Designing a minibinder for a DUF2255 family protein

The target is a DUF2255 family protein from Sediminitomix flava.

Target sequence: MIFPLSILMGEFSYAQQNKIHSIADQDYVDLINCINATPITTIRQGDTHPFIDMWMVVVDDRIFSRSWLGDPKGWYYKFLEDKKGAIQCGDKFYQIEGIIPDDLDAINEKINTAYIQKYGDGDHPEIAKQMIEAERMARTLELKVIATRP

Starting binder: MKIFSEEDLKTSEEALFELSKFARKKGRGALAMEIQEIIGAGLENQTPEQRKKLKKILKEYNKEAAQ

Folding the sequences together gives this model.
Amino acid sequence: MIFPLSILMGEFSYAQQNKIHSIADQDYVDLINCINATPITTIRQGDTHPFIDMWMVVVDDRIFSRSWLGDPKGWYYKFLEDKKGAIQCGDKFYQIEGIIPDDLDAINEKINTAYIQKYGDGDHPEIAKQMIEAERMARTLELKVIATRP
Amino acid sequence: MKIFSEEDLKTSEEALFELSKFARKKGRGALAMEIQEIIGAGLENQTPEQRKKLKKILKEYNKEAAQ
């Protein structure tokens, strides 16, 4: 370790940039693989709500989810008010921020394809078709991992 | 299988999780997903339409739980 532990001014910050990129890459790869292999993952907005079942898809190593129901008090709108939350895949938990993707209009069709590829021939193909309707496309959230454990 | 009351629909996350699981077991994936989003919104925020759906599936659930 090239930065001294007892003089930690910036140690976490520059270690995050240099070493966490490597460590976060492997943890992130594991998460991506888990999401791709697992039909149902869970999500929680904030830290006091229960985790709920949710479909998630991966496009260009980015993680997305859409709100099927669109409840005005539901998880999608809660994230718009406070972006912090968590997801669980398998036995692991990940701290995330849920945001509207900056490039939503450009990436929506790839997300549509991902929903159909992951869920279109599964147990509920009708839900996969509903997830790519304009109403659900408008409720797309990107799930950005902010911490994957120290 | 536990039996739940209609009052549990507004007060018990356990009841709604069991109803969501039951709906999925019965091949009703859209209802199972809707129940999950209702849980995420908070039990106090149910709409009248959601309560009607929850009451209907609760009746089906309790009938099987009692068998």
């Amino acid at each position: 370790m090239i930065f001294p532990l007892s003089i930690l001014m910036g140690e976490f910050s520059y270690a995050q940039q240099n070493k966490i990129h490597s460590i976060a890459d492997q943890d992130y790869v594991d998460l991506i693989n888990c999401i791709n292999a697992t039909p149902i993952t869970t999500i929680r907005q904030g830290d006091t709500h229960p985790f709920i079942d949710m479909w998630m898809v991966v496009v260009d190593d980015r993680i997305f989810s859409r709100s099927w129901l669109g409840d005005p008090k539901g998880w999608y709108y809660k994230f718009l008010e406070d972006k912090k939350g968590a997801i669980q895949c398998g036995d692991k938990f990940y701290q995330i921020e849920g945001i509207i993707p900056d490039d939503l209009d450009a990436i929506n069709e790839k997300i549509n394809t991902a929903y159909i590829q992951k869920y279109g021939d599964g147990d509920h193909p009708e839900i996969a078709k509903q997830m790519i309707e304009a109403e659900r496309m408008a409720r797309t959230l990107e799930l950005k991992v902010i911490a994957t454990r120290p | 299988m536990k039996i739940f009351s209609e009052e549990d629909l507004k007060t018990s996350e356990e009841a709604l999780f069991e109803l969501s699981k039951f709906a999925r077991k019965k091949g009703r994936g859209a209802l199972a997903m809707e129940i999950q989003e209702i849980i995420g919104a908070g039990l106090e925020n149910q709409t009248p339409e959601q309560r009607k759906k929850l009451k209907k599936i609760l009746k089906e659930y309790n009938k099987e739980a009692a068998q």

All structures and binding outcomes here are computed, and none has been tested by experiment.

Round 1. What does E34Y do to the starting binder?

Prediction: Binding is weaker. Glu34, in the binder's helix 3, rests against target Leu69. With tyrosine there, no reliable bound arrangement emerges, perhaps because the ring is too bulky. The starting design remains the current lead.

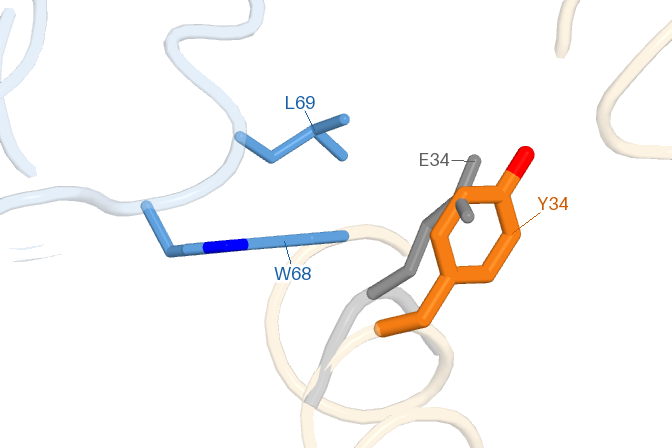
E34Y beside target Trp68 and Leu69, with the old side chain gray, the new one orange and target residues blue. These views use one predicted model apiece and draw its polar contacts as dashes; only those that persist from model to model count as bonds in the text.

Round 2. How do E7S, E13Y and M33F fare together?

Prediction: The trio scores above the starting design and becomes the current lead. Binder position 7, in helix 1, has no lasting target contact either way. Tyr13, in helix 2, lies against target Pro50, as glutamate did. Phe33, in helix 3, keeps methionine's partners, target Trp55, Trp68, Ile127 and Met131. Aromatic rings plausibly suit these nonpolar surfaces, though no single substitution can be credited. The binder's backbone also gains hydrogen bonds to target His49 and Lys78, while its Glu37 loses one to target Trp75.

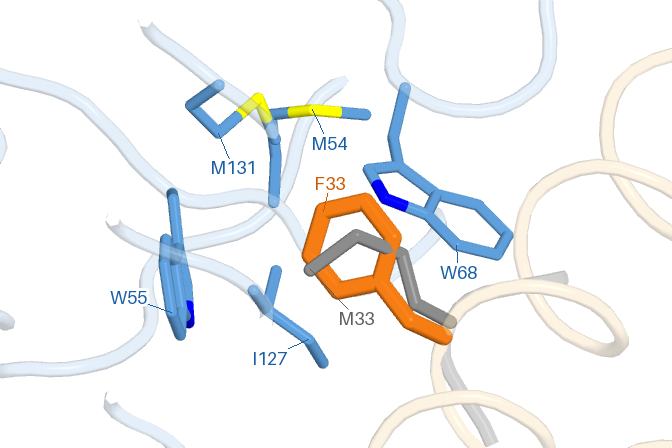
M33F among target Trp55, Trp68, Ile127 and Met131.

Round 3. What happens with Q36A in helix 3?

Prediction: Binding weakens. The binder's Gln36 lies against target Asp53 and hydrogen-bonds to its backbone. Alanine only grazes target Ile52 and Asp53, and losing the polar contact probably explains the drop. Gln36 stays.

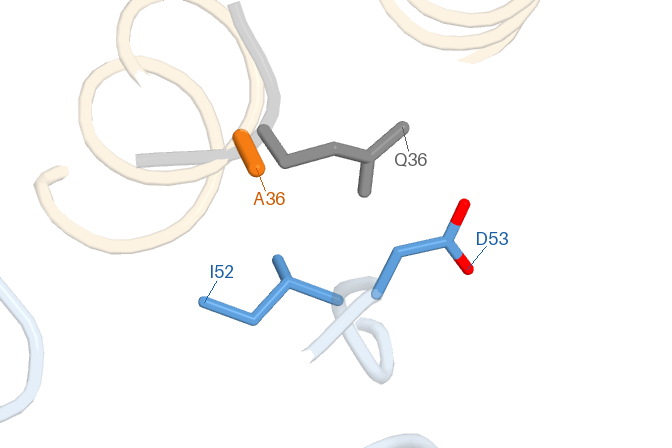
Q36A near target Ile52 and Asp53.

Round 4. How does E34Q compare with the current lead?

Prediction: Binding is stronger, and Gln34 is carried forward. Glutamate lay against target Leu69, whereas glutamine reaches Trp68 as well. The binder's Glu37 also regains its hydrogen bond to target Trp75. A neutral amide of similar size may sit more easily beside these nonpolar side chains.

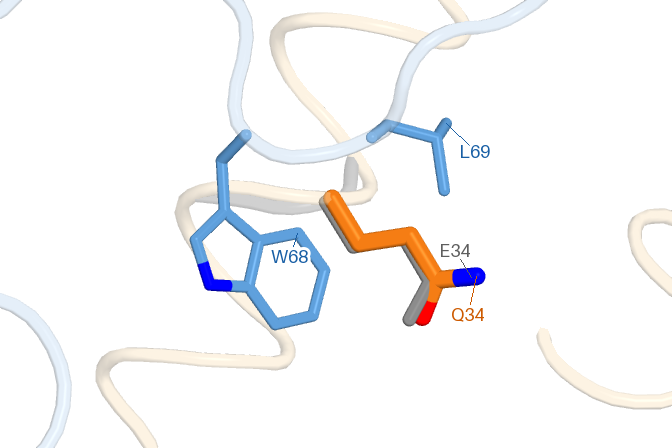
E34Q next to target Trp68 and Leu69.

Round 5. What comes of combining G27L, Q36K and A41S?

Prediction: This variant scores far below the current lead and is dropped. In the binder, loop residue Gly27 brushed target His124, while helix 3 placed Gln36 against target Asp53 and Ala41 against Lys73. Lysine might seem a natural partner for aspartate, but the variant has no dependable docking position, and the responsible change cannot be identified.

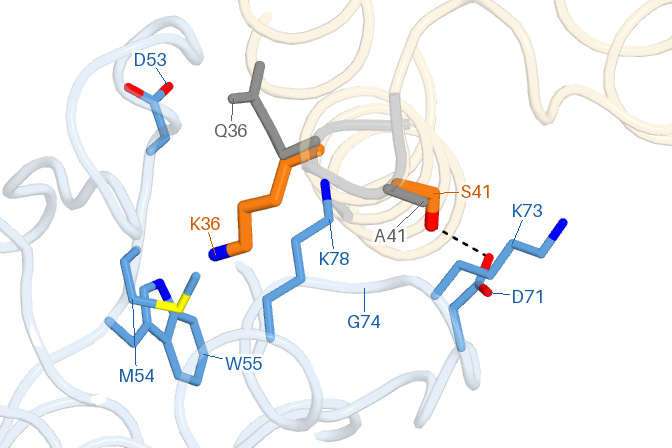
A41S and Q36K with target residues including Asp53 and Lys73.

Round 6. What about Q34Y, G40W and Q50V?

Prediction: Binding is much weaker, with no convincing complex, so none is kept. Binder Gln34 touched target Trp68 and Leu69, Gly40 in helix 3 bonded through its backbone to target His49 and Lys78, and Gln50 in helix 4 hydrogen-bonded to target Asp71. Tyr34 was already unfavorable alone. Tryptophan may also crowd a close approach, and valine lacks a polar side chain.

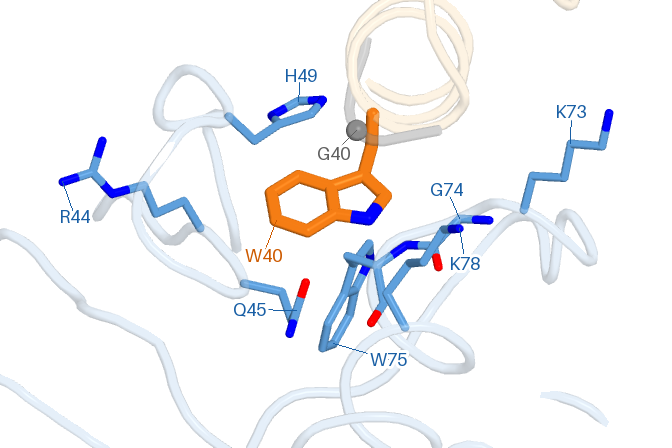
G40W with target residues including His49, Trp75 and Lys78.

Round 7. Where do F17I, E37T and N45D leave the design?

Prediction: It falls far below the current lead, which stands. Binder Ile17, in helix 2, still meets target Pro50, and Asp45, in a loop, adds a salt bridge to target Lys73. In helix 3, however, Glu37 hydrogen-bonded to target Ser67, Trp75 and the backbone of Trp68 and Leu69, whereas threonine merely rests against Leu69 and Asp71. Binder hydrogen bonds to target His49 and Asp71 disappear too. Losing the Glu37 network is a likely cause, although that substitution is not isolated.

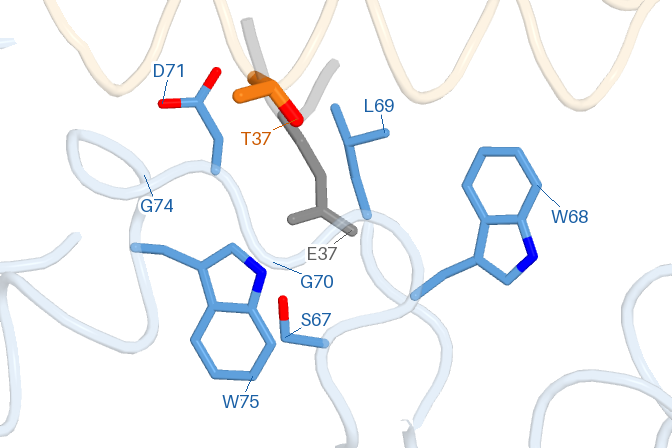
E37T beside the target loop from Ser67 to Asp71, and Trp75.

Round 8. What is the effect of R24Y in helix 2?

Prediction: Binding strengthens, making this the current lead. The binder's Arg24 had only slight contact with target His124. Tyrosine lies against target Ile40 and His124, hydrogen-bonds to Trp55, and bonds through its own backbone to His124. A ring with a hydroxyl tip appears to suit this partly polar patch. Binder Gly29 also gains a backbone bond to target His124, while Glu37 trades its bond to target Trp75 for bonds to the backbone of Gly70 and Asp71.

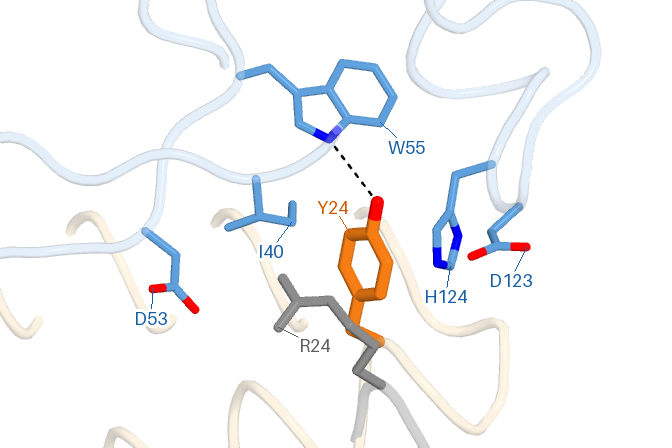
R24Y with target Ile40, Trp55 and His124.

Round 9. How does the set Y13W, Q36L and Q50E perform?

Prediction: It scores well below the current lead, finds no trustworthy placement and is discarded. Binder Tyr13 lay against target His49 and Pro50, Gln36 bonded to both side chain and backbone of target Asp53, and Gln50 bonded to target Asp71. Tryptophan needs more room, leucine cannot make those bonds, and glutamate could repel aspartate. Any of these may contribute.

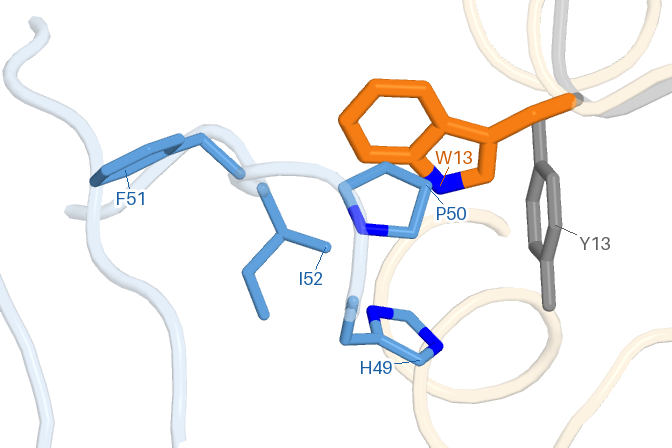
Y13W overlaid on the earlier design's pose, near target His49 and Pro50.

Round 10. What does Y24E do?

Prediction: Binding becomes far weaker, so Tyr24 stays. Glutamate still touches and hydrogen-bonds to target His124, but loses tyrosine's contacts with Ile40 and Trp55. It also puts a negative charge near target Asp123. Lost packing and repulsion probably act together.

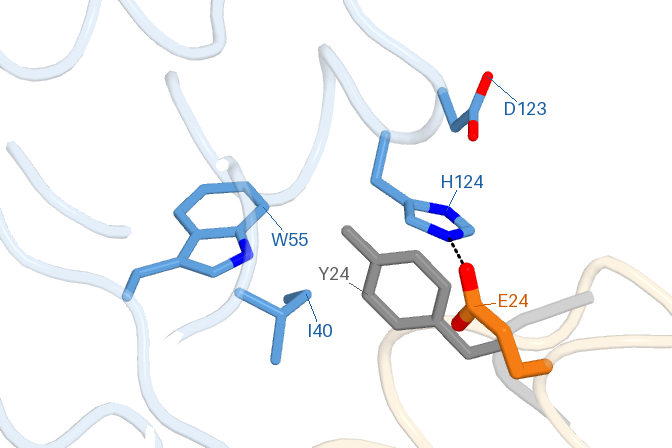
Y24E near target Trp55, Asp123 and His124.

Round 11. What follows from Y24D, R28E and E37K?

Prediction: The combination ranks far below the current lead and is set aside, with no credible bound structure. It removes the binder's Tyr24 ring from target Ile40, Trp55 and His124, and reverses the charge of loop residue Arg28, which skimmed His124. It also replaces Glu37 with lysine, which cannot accept hydrogen bonds from the target loop as a carboxylate does. The effects cannot be separated.

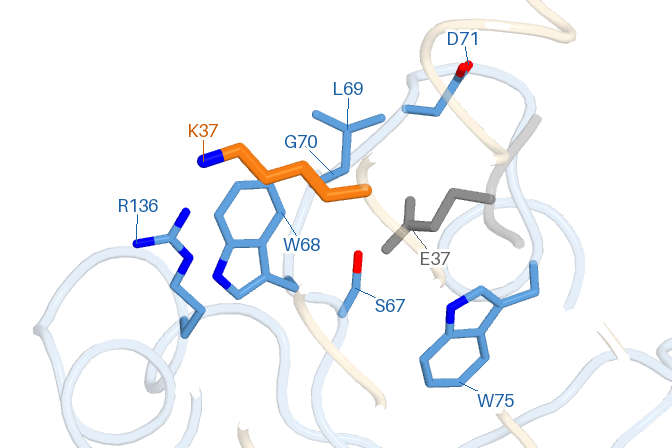
E37K overlaid on the earlier design's pose, beside target Ser67 to Asp71.

Round 12. What if Q34E restores the original residue?

Prediction: Binding is essentially unchanged, and Gln34 is retained. Glutamate keeps target Leu69 but loses Trp68, and the binder gives up a few hydrogen bonds while gaining packing elsewhere. Glutamine's advantage in round 4 thus seems to depend on the surrounding design, which now includes Tyr24.

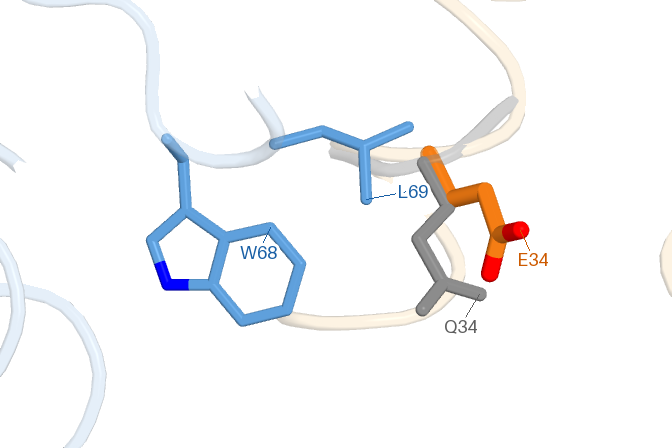
Q34E alongside target Trp68 and Leu69.

Round 13. How does G40A compare?

Prediction: Binding is much weaker, and Gly40 remains. Alanine preserves the backbone bond to target Lys78 and adds contact with target Ile52 and Trp75. However, binder Tyr24 loses its bond to target Trp55, and Glu37 loses those to the backbone of target Trp68 and Leu69. Even a methyl group may be enough to nudge helix 3 out of place.

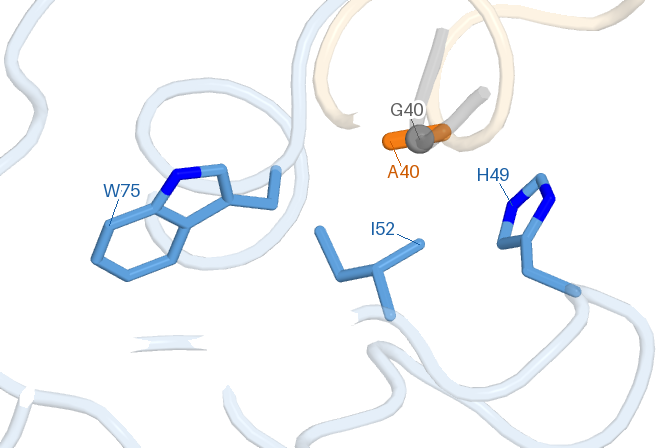
G40A among target His49, Ile52 and Trp75.

Round 14. What results from Q36G?

Prediction: The variant scores below the current lead and is not kept. Glycine loses glutamine's hydrogen bonds and packing with target Asp53 and only brushes Ile52. Binder Lys21 forms a salt bridge with target Asp53, apparently without compensating. As with alanine, the missing amide is the likely cost, and glycine may also loosen the helix.

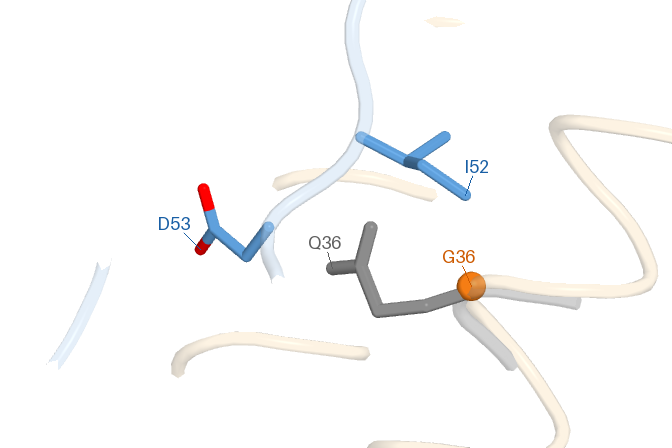
Q36G close to target Ile52 and Asp53.

Round 15. What happens with I3K?

Prediction: It scores about level with the current lead, which keeps Ile3. Neither side chain at this binder loop position makes sustained contact with the target, which probably explains the indifference.

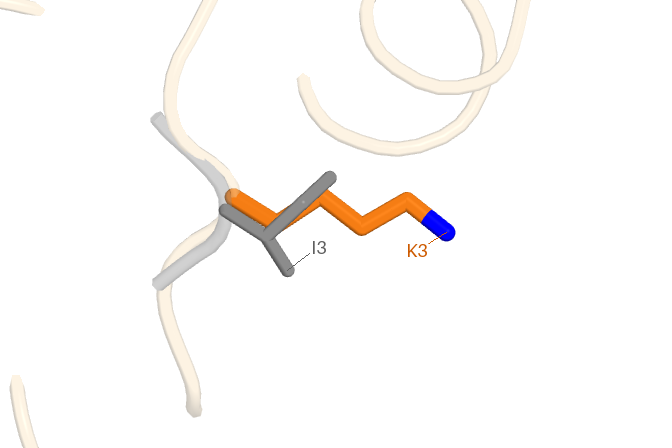
I3K, with no target residue near enough to draw.

Round 16. How does N45D fare alone?

Prediction: Binding is weaker, so Asn45 stays. Both residues lie against target Lys73. Aspartate adds a salt bridge to it, and binder Ala41 gains a backbone bond to target Lys78. These contacts do not explain the decline.

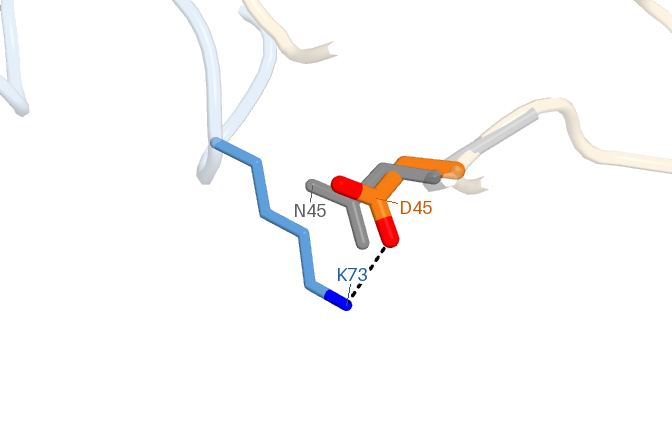
N45D beside target Lys73.

Round 17. What does G42L bring?

Prediction: Binding is far weaker, and the substitution is dropped. Binder Gly42, in the loop after helix 3, only lightly touches target His49 and Lys78, yet the leucine variant has no reliable binding arrangement. The turn may need glycine's backbone freedom or small size.

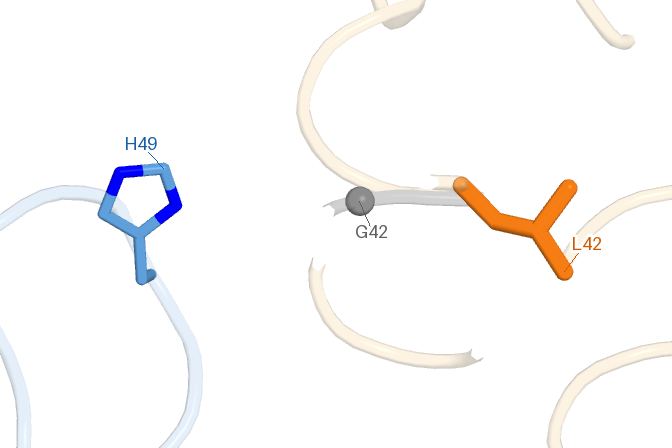
G42L near target His49.

Round 18. How do Y13W, A30L and E37R do together?

Prediction: They score far below the current lead, yield no convincing complex and are not adopted. Binder Tyr13 met target His49 and Pro50, Ala30 in helix 3 met target Trp68, and Glu37 bonded along the target loop from Ser67 to Asp71. All three replacements are larger, and arginine reverses a charge, so crowding and lost hydrogen bonds are both plausible.

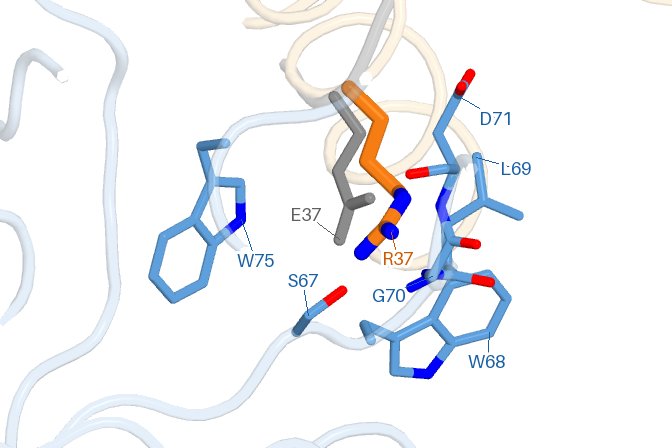
E37R overlaid on the earlier design's pose, by target Ser67 to Asp71 and Trp75.

Round 19. What is the effect of Y13L?

Prediction: Binding weakens sharply, and Tyr13 is kept. Its flat ring lay against target His49 and Pro50, whereas the leucine variant cannot be placed with confidence. Branched leucine may fit that surface poorly. The starting binder docked with glutamate here, so a ring is not required in every setting.

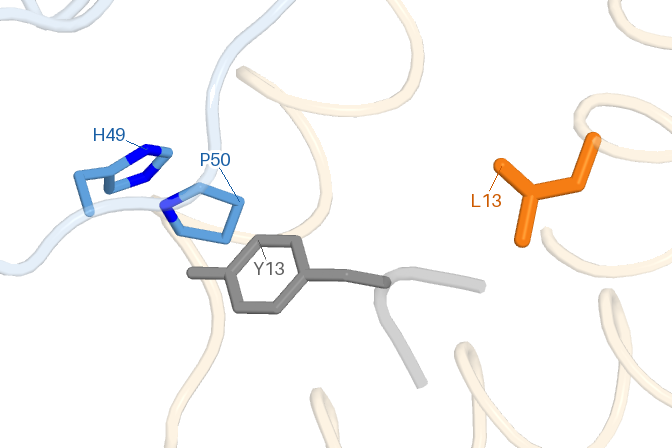
Y13L overlaid on the earlier design's pose, next to target His49 and Pro50.

The best design overall comes from round 8 and carries E7S, E13Y, R24Y, M33F and E34Q. Its predicted binding is far stronger than the starting binder's, and its interface is modelled with confidence.

Final binder: MKIFSESDLKTSYEALFELSKFAYKKGRGALAFQIQEIIGAGLENQTPEQRKKLKKILKEYNKEAAQ

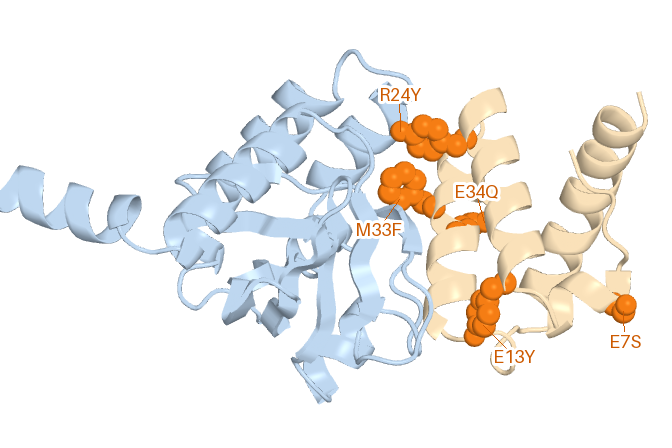
The final complex, with the target pale blue, the binder pale orange and side chains that differ from the start as orange spheres.

For this target, the predictions favor aromatic binder residues at three patches: Tyr13 and Phe17 around target Pro50, Tyr24 against target Ile40, Trp55 and His124, and Phe33 among target Trp55, Trp68, Ile127 and Met131. Single substitutions support the two tyrosines directly, while the phenylalanines are changed only in combinations.

They also favor polar partners on helix 3, with Gln36 at target Asp53 and Glu37 at the target loop from Ser67 to Asp71. Every variant lacking Glu37 scores far lower, though each carries other changes. Binder position 34 suits glutamine or, in the final setting, glutamate, and positions 40 and 42 are best left as glycine.

The predictions argue against leucine at binder position 13, an acidic residue at 24, tyrosine at 34, a truncated side chain at 36 and aspartate at 45. An added contact or salt bridge does not by itself improve predicted binding.